The starting design is an antibody Fv modelled against the helices of 50S ribosomal protein L29 from Candidatus Blackburnbacteria. Every structure and outcome here is computed, and none has been measured.

Target: MQELQKLSKEEKIKDLLQKREDTIAKIKELYKNFRGVSHENSSAEIKQVRIKVLEGFVDSLNKELISLGYTFKGRR

Starting design: VH: QVQLVQSGAEVQKPGASVKVSCKASGYIVLVGFLNWVRQATGQGLEWMGWMVLGSGYTGYAQKFQGRVTLTRNTSISTAYMELTSLRSEDTAVYYCATEDLPLPTNTINFAYWGQGTLVTVSS VL: DIQLTQSPSSLSASVGDSVTITCRASQGNDNEVAWYQQRPGKVPEVLIYANDKLYSGVPSRFSGSGSGTDFTLTISSLQPEDVATYYCQKHKSLTVTFGQGTRLEIK

Folding the sequences together gives this model.
């Protein structure tokens, strides 16, 4: 089903903002758990990759939102 | 929710290459680890590598380093696994598999699996 | 890399029995074990993640335990549909390892 191709601009912005909020929450969780991980540290490398990936995804969401005319308050 | 649909079965000769596709639905494919795992008939699961489709980051199993290449086409949400210099022991079902984002993020899990692609290397 | 060794390689049990499958890692780390079920002719499905967490929709007769180098999957009150091969899986850093598998049959 290709329903997403017919979403209004406003619905697309709402969807992207939700994905952005969820992604930022996951990044915060990763930073918190990164500091709370035990002395083994064998999971640190996977967390580093995940943070880099998710931060890049937020950047792409920001660019797409800007291209749709969304304006972020408090930042340029 | 997440669905992984793979390309059809392949028959190849020794020394040839094969390229298997995995089309993913949902945005998880952009940020999650998409893995490739193979299974020869009557044998166990053997991990080959992963890719994060949205960023293009990859990791490869030592055994397959130099023979496997993971590529992507993000506009159609598709990952590709190419295996070169095929031998009869490469005959196997090849799976793509990915994780469920709600699971703990300090590990890699295989919550969603493609249907598998049989690659037969005839002698 | 971590190597995972499952025991036993195969077993046969009766409906209603309780069975335990073990997975031993060649070295310990803080990465967790997952367990997968592969029924004959089917793709693998996740049962347990994070050592002992039941994946959504999986029957509660499946349970996991363990830490360090020794992990177990327990199936209580075996059912006919539990005929399958079971795999443990761990990672070290960014690489993944599966155990060799344990084939379960119902007699």
């Amino acid at each position: 089903m290709q329903e997403l191709q017919k979403l209004s601009k406003e619905e697309k912005i709402k969807d992207l903002l939700q994905k952005r909020e969820d992604t930022i929450a996951k990044i915060k969780e990763l930073y918190k758990n990164f500091r709370g991980v035990s002395h083994e540290n064998s999971s640190a490398e996977i967390k580093q990759v995940r943070i880099k990936v998710l931060e890049g995804f937020v950047d792409s969401l920001n660019k797409e939102l800007i291209s749709l005319g969304y304006t972020f308050k408090g930042r340029r | 929710q997440v669905q992984l649909v793979q390309s059809g079965a392949e028959v190849q000769k020794p020394g040839a290459s094969v390229k298997v596709s995995c089309k993913a639905s949902g945005y998880i494919v952009l940020v999650g680890f998409l893995n490739w795992v193979r299974q020869a008939t009557g044998q166990g699961l053997e991990w080959m590598g992963w890719m994060v489709l949205g960023s293009g980051y990859t990791g490869y199993a030592q055994k397959f380093q130099g023979r496997v290449t993971l590529t992507r086409n993000t506009s159609i949400s598709t990952a590709y696994m190419e295996l070169t210099s095929l031998r009869s022991e490469d005959t196997a079902v090849y799976y793509c598999a990915t994780e469920d984002l709600p699971l703990p993020t300090n590990t890699i899990n295989f919550a969603y699996w493609g249907q598998g692609t049989l690659v037969t290397v005839s002698s | 890399d971590i190597q995972l060794t499952q025991s036993p390689s195969s077993l046969s049990a009766s409906v209603g029995d309780s069975v335990t499958i073990t997975c031993r890692a060649s070295q310990g780390n803080d990465n967790e074990v997952a367990w997968y079920q592969q029924r004959p002719g089917k793709v693998p499905e996740v049962l347990i993640y994070a050592n002992d967490k039941l994946y959504s929709g999986v029957p509660s007769r499946f349970s996991g335990s363990g830490s360090g180098t020794d992990f177990t999957l327990t199936i209580s009150s075996l059912q006919p549909e539990d005929v399958a091969t079971y795999y443990c899986q761990k990672h070290k850093s960014l690489t993944v390892t599966f155990g060799q598998g344990t084939r379960l049959e119902i007699k």

Numbering runs sequentially along each chain. Heavy-chain Val31 rests on a hydrophobic patch formed by the target's Val53, Leu54 and Phe57. Nearby, the target's Arg50 lies against heavy-chain Phe33 and forms a salt bridge with heavy-chain Glu99. The light chain meets the target between Glu40 and Val49.

The first trial changes heavy-chain isoleucine 28 and threonine 105 to leucine. Ile28 has no lasting contact, while Thr105 touches the target's Leu30 and Arg50, its backbone hydrogen-bonding to the arginine. How do the leucines fare?

Prediction: The pair scores above the start and becomes the working design. Leu105 keeps those contacts and reaches the target's Lys26, which Leu28 also grazes. Leucine plausibly suits the hydrocarbon stems of lysine and arginine, though neither substitution is tested alone.

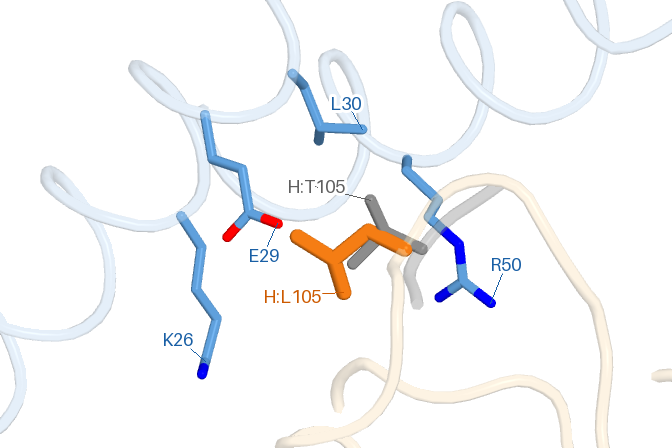
Heavy-chain threonine 105 to leucine beside target Lys26, Leu30 and Arg50, with the old side chain gray, the new one orange and target residues blue. Each close-up shows one of several predicted models, with close polar atoms joined by dashes; only those that persist from model to model count as bonds in the text.

What follows from changing heavy-chain tyrosine 57 to valine, heavy-chain glutamate 99 to glutamine and light-chain leucine 94 to glycine? On the target, Tyr57 touches Lys52 and Val53, Glu99 pairs with Arg50, and Leu94 covers Glu45, Ile46 and Val49.

Prediction: This scores far below the working design, and the binder cannot be placed reliably. Losing a charge pair and hydrophobic bulk together probably removes too much support.

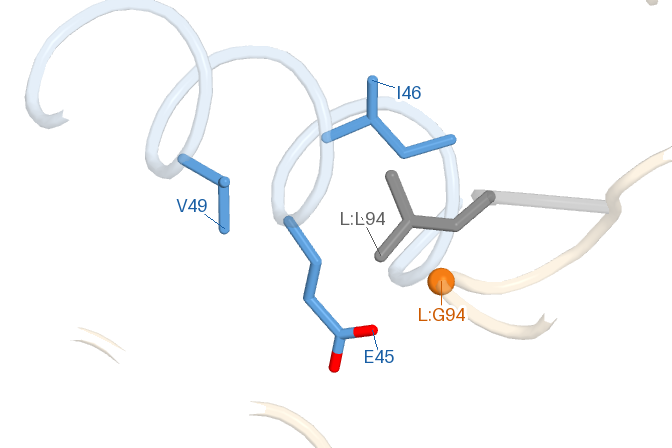
Light-chain leucine 94 to glycine, with target Glu45, Ile46 and Val49.

Now heavy-chain tyrosine 27 goes to phenylalanine and leucine 105 to serine. Tyr27 lies against the target's Lys19 and Phe57, and Leu105 against its Lys26, Leu30 and Arg50. What happens?

Prediction: The variant scores below the working design. Phe27 keeps the same neighbors, but Ser105 only brushes the target's Ile46 and Arg50 and loses the backbone hydrogen bond. Serine seems too small here, although Phe27 may share the cost.

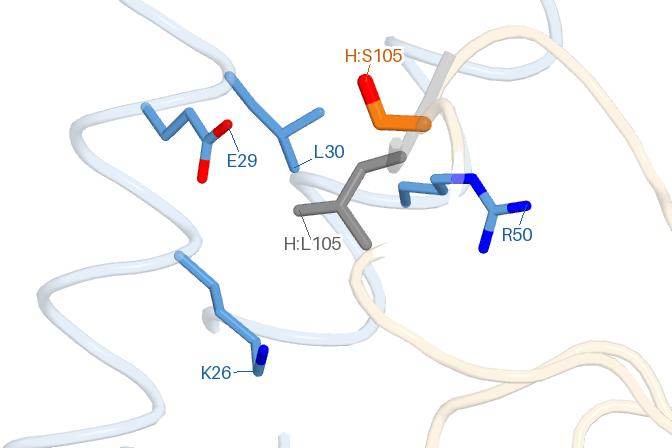
Heavy-chain leucine 105 to serine, with target Lys26, Leu30 and Arg50.

Suppose heavy-chain glycine 54 becomes serine, heavy-chain tyrosine 57 becomes leucine and light-chain aspartate 30 becomes serine. Gly54 has no regular partner, Tyr57 touches the target's Lys52 and Val53, and Asp30 hydrogen-bonds to the target's Ser42 and Ser43, close to its Glu40. Where does this land?

Prediction: It scores above the working design and replaces it. Ser54 skims the target's Val53 and Phe57, Leu57 retains Lys52, and Ser30 just reaches Ser42. Heavy-chain Tyr27 gains a hydrogen bond to the target's Asp22, and heavy-chain Leu105 adds Glu29. Relieving repulsion from Glu40 may outweigh the lost hydrogen bonds, but the credit cannot be divided.

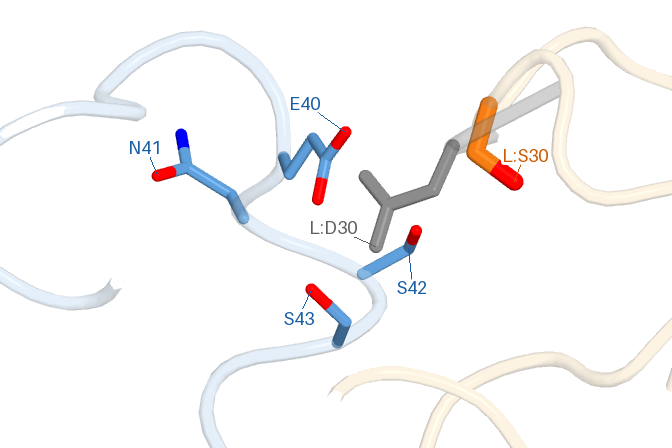
Light-chain aspartate 30 to serine, with target Glu40, Ser42 and Ser43.

What about heavy-chain tyrosine 27 to phenylalanine with light-chain glutamate 32 to proline? Tyr27 now meets the target's Lys19, Asp22 and Phe57, while Glu32 makes no stable contact.

Prediction: The result scores below the working design. Phe27 still touches Lys19 and Phe57 but has no hydroxyl for Asp22. That may matter, as may the backbone constraint from Pro32, which stays off the target.

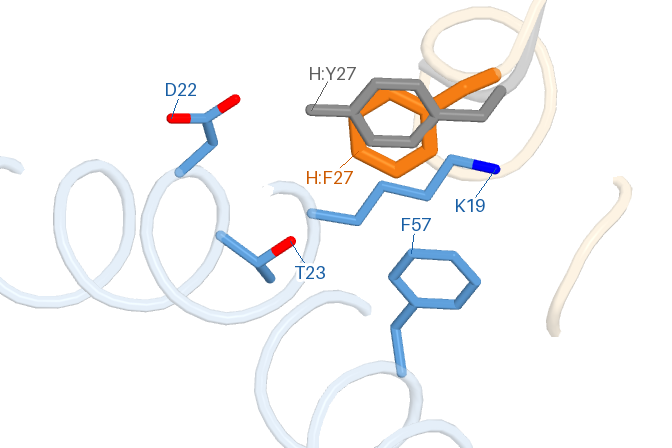
Heavy-chain tyrosine 27 to phenylalanine, with target Lys19, Asp22 and Phe57.

The next trial takes heavy-chain phenylalanine 33 to methionine and light-chain serine 30 to threonine. Phe33 sits against the target's Val49 and Arg50, and Ser30 grazes its Ser42. How does the interface respond?

Prediction: It scores far below the working design, and the binder shifts. Met33 keeps only Val49, Thr30 loses touch, and the recently gained contacts with the target's Asp22 and Glu29 disappear. A flat ring probably supports arginine better than a flexible chain does.

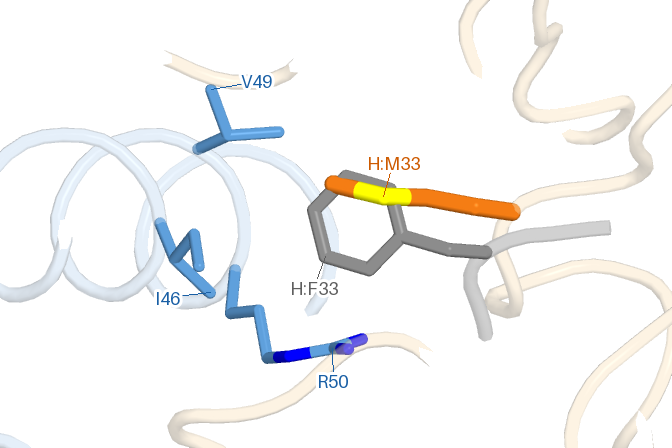
Heavy-chain phenylalanine 33 to methionine, with target Ile46, Val49 and Arg50.

Consider heavy-chain glycine 32 to leucine, heavy-chain proline 102 to asparagine and light-chain serine 93 to glycine. Gly32 brushes the target's Arg50, Pro102 has no steady partner, and Ser93 hydrogen-bonds to the target's Glu45. Up, down or level?

Prediction: The combination scores above the working design and is carried forward. Gly93 makes a backbone hydrogen bond to the target's Ser42, while Leu32 and Asn102 stay clear of the target. Heavy-chain Tyr27, Leu28 and Leu30 settle against the target's Asp22, Lys19 and Phe57 respectively, though light-chain Leu94 leaves Glu45. The benefit may come from reshaped loops.

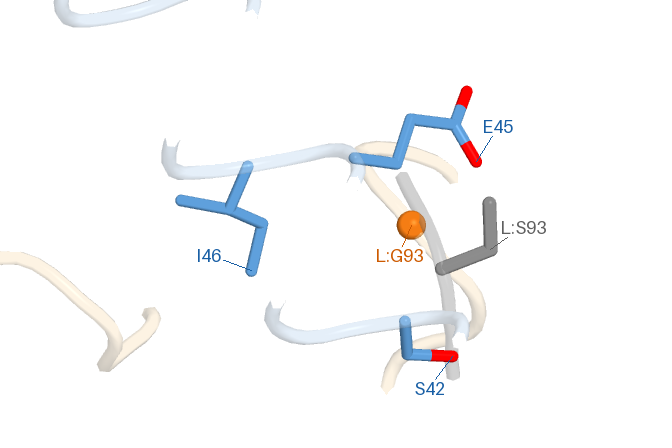
Light-chain serine 93 to glycine, with target Ser42, Glu45 and Ile46.

In the heavy chain, leucine 28 now goes to valine, valine 31 to proline and leucine 57 to tryptophan. On the target, Leu28 touches Lys19, Val31 the hydrophobic patch and Leu57 Lys52. What is the effect?

Prediction: These substitutions score far below the working design. Trp57 adds the target's Val53, but Pro31 loses it, Val28 falls short of Lys19, and heavy-chain Tyr27 leaves Asp22. Proline and a shorter neighbor may unsettle the first heavy-chain loop.

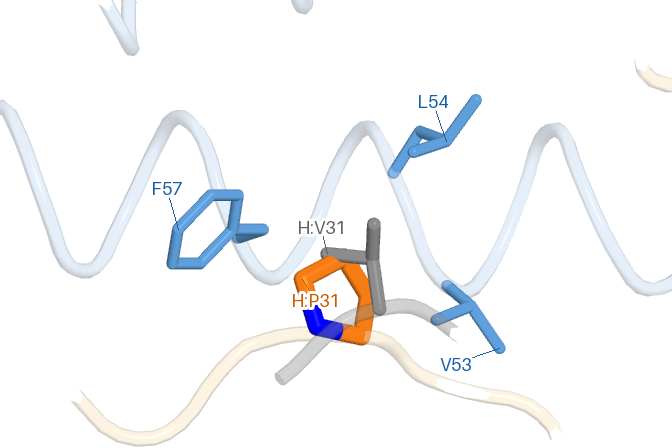
Heavy-chain valine 31 to proline, with target Val53, Leu54 and Phe57.

How does the hydrophobic patch receive heavy-chain valine 31 to phenylalanine and serine 54 to tyrosine? Val31 contacts the target's Val53, Leu54 and Phe57, and Ser54 skims Val53 and Phe57.

Prediction: The pair scores far below the working design. Both rings meet Val53 and Phe57, Tyr54 hydrogen-bonds to the target's Ser60, and contacts grow around Ile46 and Val49. Yet Phe31 misses Leu54, and heavy-chain Tyr27 and Leu28 leave the target's Lys19. The bulk probably displaces a loop that already fits.

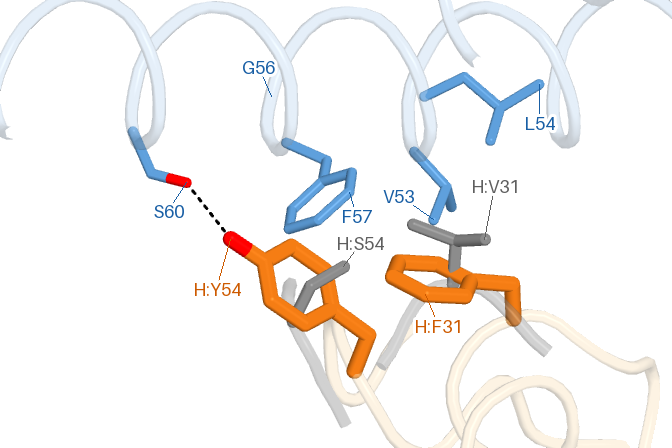
Heavy-chain valine 31 to phenylalanine and serine 54 to tyrosine, with target Val53, Leu54, Phe57 and Ser60.

Take heavy-chain asparagine 106 to aspartate, threonine 107 to leucine and asparagine 109 to threonine. Asn106 hydrogen-bonds to the target's Ser43 and touches its Lys47, Thr107 grazes its Arg50, and Asn109 has no lasting contact. What results?

Prediction: This scores about level with the working design, which stays. Asp106 keeps both partners, and positions 107 and 109 engage no more than before. Aspartate has asparagine's shape and also accepts hydrogen bonds, which likely makes the exchange easy.

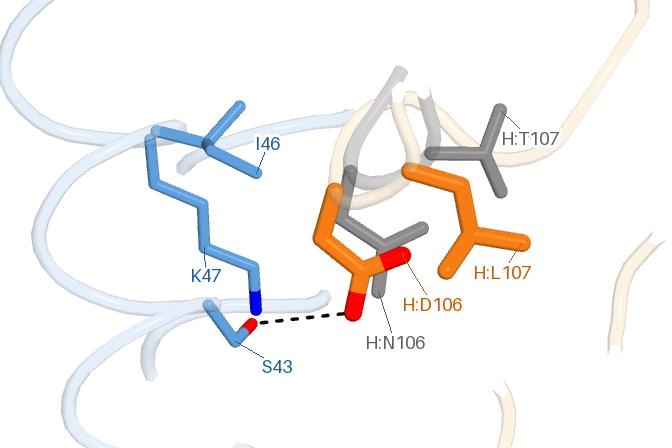
Heavy-chain asparagine 106 to aspartate and threonine 107 to leucine, with target Ser43, Ile46 and Lys47.

And if heavy-chain asparagine 106 to aspartate comes with heavy-chain leucine 53 to isoleucine? Asn106 meets the target's Ser43 and Lys47, and Leu53 is off the interface.

Prediction: The score is essentially unchanged, so neither is kept. Asp106 holds Ser43 but not Lys47, and Ile53 remains unengaged. Heavy-chain Tyr27 and Leu28 lose the target's Lys19, and the Asp22 hydrogen bond goes too, so those contacts alone evidently do not decide an outcome.

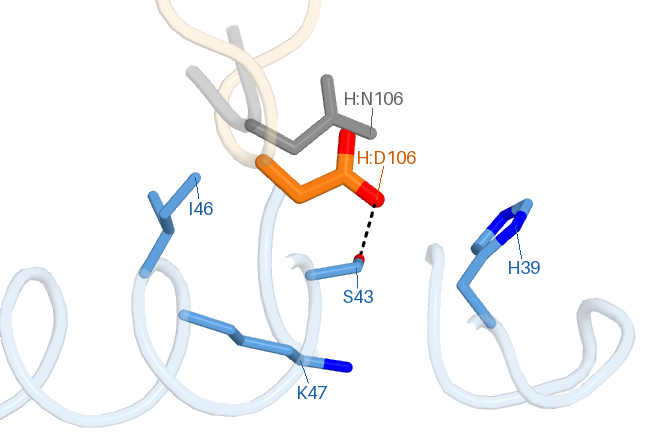
Heavy-chain asparagine 106 to aspartate, with target Ser43, Ile46 and Lys47.

Next come heavy-chain valine 31 to alanine, heavy-chain leucine 105 to glutamine and light-chain asparagine 29 to serine. On the target, Val31 covers the hydrophobic patch, Leu105 spans Lys26, Glu29, Leu30 and Arg50, and Asn29 brushes Glu40 and Ser42. How do they do?

Prediction: Together they score far below the working design. Ala31 reaches only Phe57, Gln105 gives up Lys26 and Glu29, and Ser29 loses contact. Thinner hydrophobic packing at both heavy-chain sites is the likely cause.

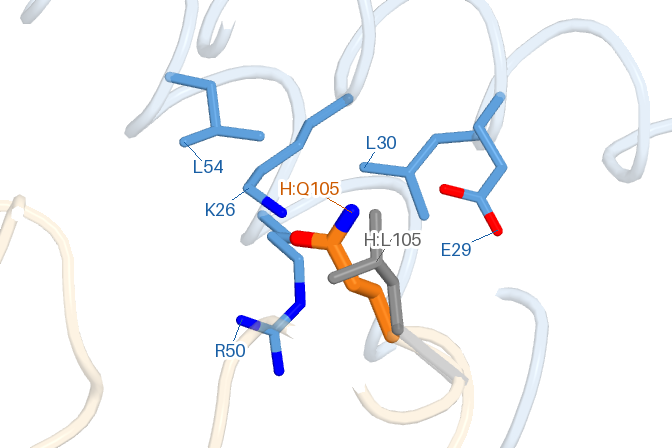
Heavy-chain leucine 105 to glutamine, with target Lys26, Glu29, Leu30 and Arg50.

What comes of heavy-chain valine 52 to phenylalanine and light-chain asparagine 29 to lysine? Val52 touches the target's Val53, and Asn29 lightly meets its Glu40 and Ser42.

Prediction: The design scores far below the working design. Phe52 spreads across the target's Val53, Leu54 and Phe57, but the binder moves, heavy-chain Tyr27 leaves Lys19 and Asp22, and Lys29 finds no partner. The ring may wedge the binder out of position despite making new contacts.

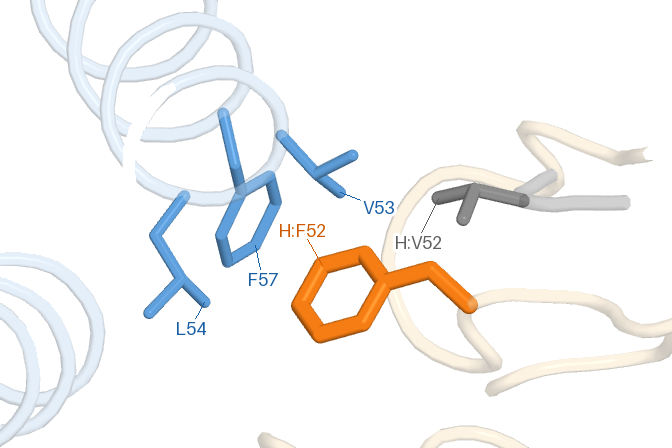
Heavy-chain valine 52 to phenylalanine, with target Val53, Leu54 and Phe57.

Another trial combines heavy-chain threonine 58 to lysine, heavy-chain asparagine 106 to aspartate and light-chain asparagine 29 to phenylalanine. Thr58 has no steady contact, Asn106 meets the target's Ser43 and Lys47, and Asn29 grazes its Glu40 and Ser42. What do you expect?

Prediction: It scores on a par with the working design, which is retained. Lys58 stays unengaged, Asp106 keeps both partners, and Phe29 only skims Glu40. Heavy-chain Trp50 picks up the target's Val49 without apparent benefit. Positions 58 and 29 seem peripheral.

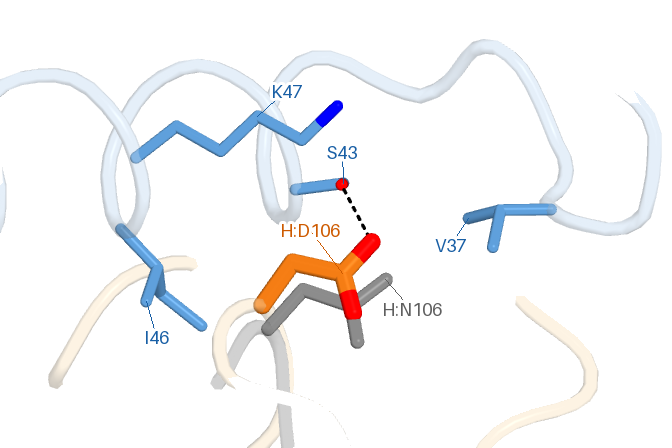
Heavy-chain asparagine 106 to aspartate, with target Ser43, Ile46 and Lys47.

Now heavy-chain leucine 28 and serine 54 both go to glycine, and leucine 57 to glutamate. On the target, Leu28 touches Lys19, Ser54 skims Val53 and Phe57, and Leu57 lies against Lys52. How does this compare?

Prediction: The trial scores far below the working design. Neither glycine holds a contact, and Glu57 merely grazes Lys52 and Val53, with no salt bridge. Heavy-chain Leu30 and Leu101 also stop resting on the target's Phe57 and Lys26. Lost packing and looser loops are plausible reasons.

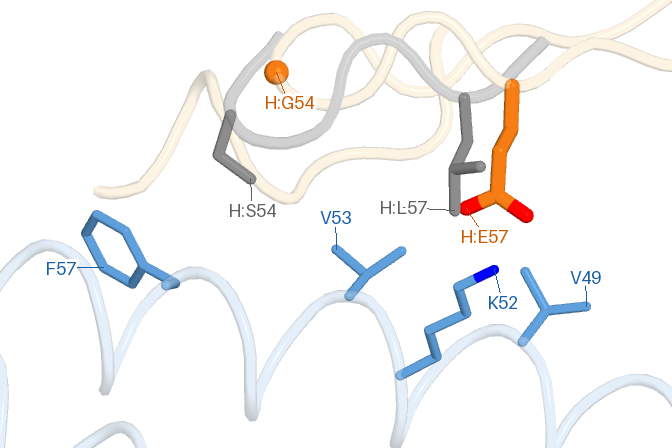
Heavy-chain leucine 57 to glutamate and serine 54 to glycine, with target Lys52, Val53 and Phe57.

What happens with heavy-chain leucine 53 to isoleucine, heavy-chain asparagine 106 to aspartate and light-chain glutamate 32 to aspartate? Only Asn106 has steady partners, the target's Ser43 and Lys47.

Prediction: The variant scores much the same as the working design and is not adopted. Asp106 preserves its contacts and the other two make none, as suits conservative substitutions. Heavy-chain Leu28 trades the target's Lys19 for Asp22, while heavy-chain Tyr27 loses Lys19 and its hydrogen bond, again without evident cost.

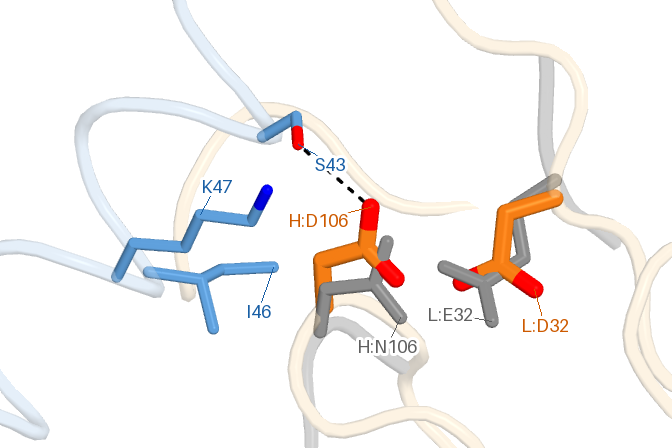
Heavy-chain asparagine 106 to aspartate and light-chain glutamate 32 to aspartate, with target Ser43, Ile46 and Lys47.

The best design overall comes from the seventh trial and scores far above the start, with a confidently predicted interface. It carries heavy-chain Leu28, Leu32, Ser54, Leu57, Asn102 and Leu105, with light-chain Ser30 and Gly93.

Final design: VH: QVQLVQSGAEVQKPGASVKVSCKASGYLVLVLFLNWVRQATGQGLEWMGWMVLSSGLTGYAQKFQGRVTLTRNTSISTAYMELTSLRSEDTAVYYCATEDLNLPLNTINFAYWGQGTLVTVSS VL: DIQLTQSPSSLSASVGDSVTITCRASQGNSNEVAWYQQRPGKVPEVLIYANDKLYSGVPSRFSGSGSGTDFTLTISSLQPEDVATYYCQKHKGLTVTFGQGTRLEIK

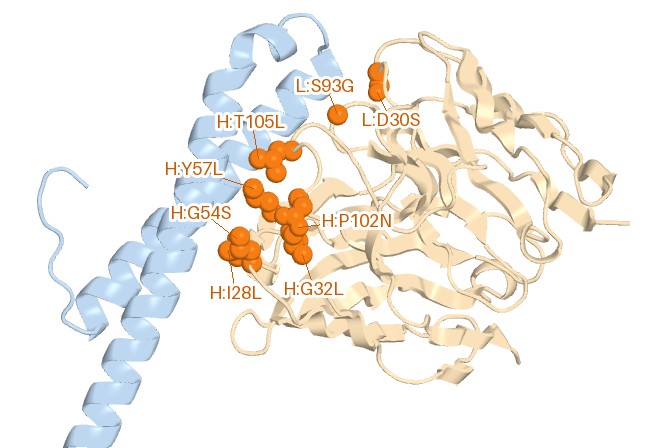
The final complex, with the target pale blue, the binder pale orange and side chains that differ from the start as orange spheres.

What does this target want from a binder? Since the substitutions came in groups, each preference is an inference. The predictions favor surrounding the target's Arg50 with an aromatic ring at heavy-chain 33, a carboxylate at heavy-chain 99 and leucine at heavy-chain 105, which also reaches Lys26, Glu29 and Leu30. They favor compact valines at heavy-chain 31 and 52 against the hydrophobic patch, leucine at heavy-chain 57 against Lys52, and leucine at light-chain 94 over Ile46 and Val49.

At the edges, they favor tyrosine and leucine at heavy-chain 27 and 28, asparagine or aspartate at heavy-chain 106, and small uncharged residues at light-chain 30 and 93. They disfavor an acid beside the target's Glu40, polar replacements for heavy-chain Leu105, trimming away hydrophobic contacts, and crowding the patch at Val53, Leu54 and Phe57 with large rings.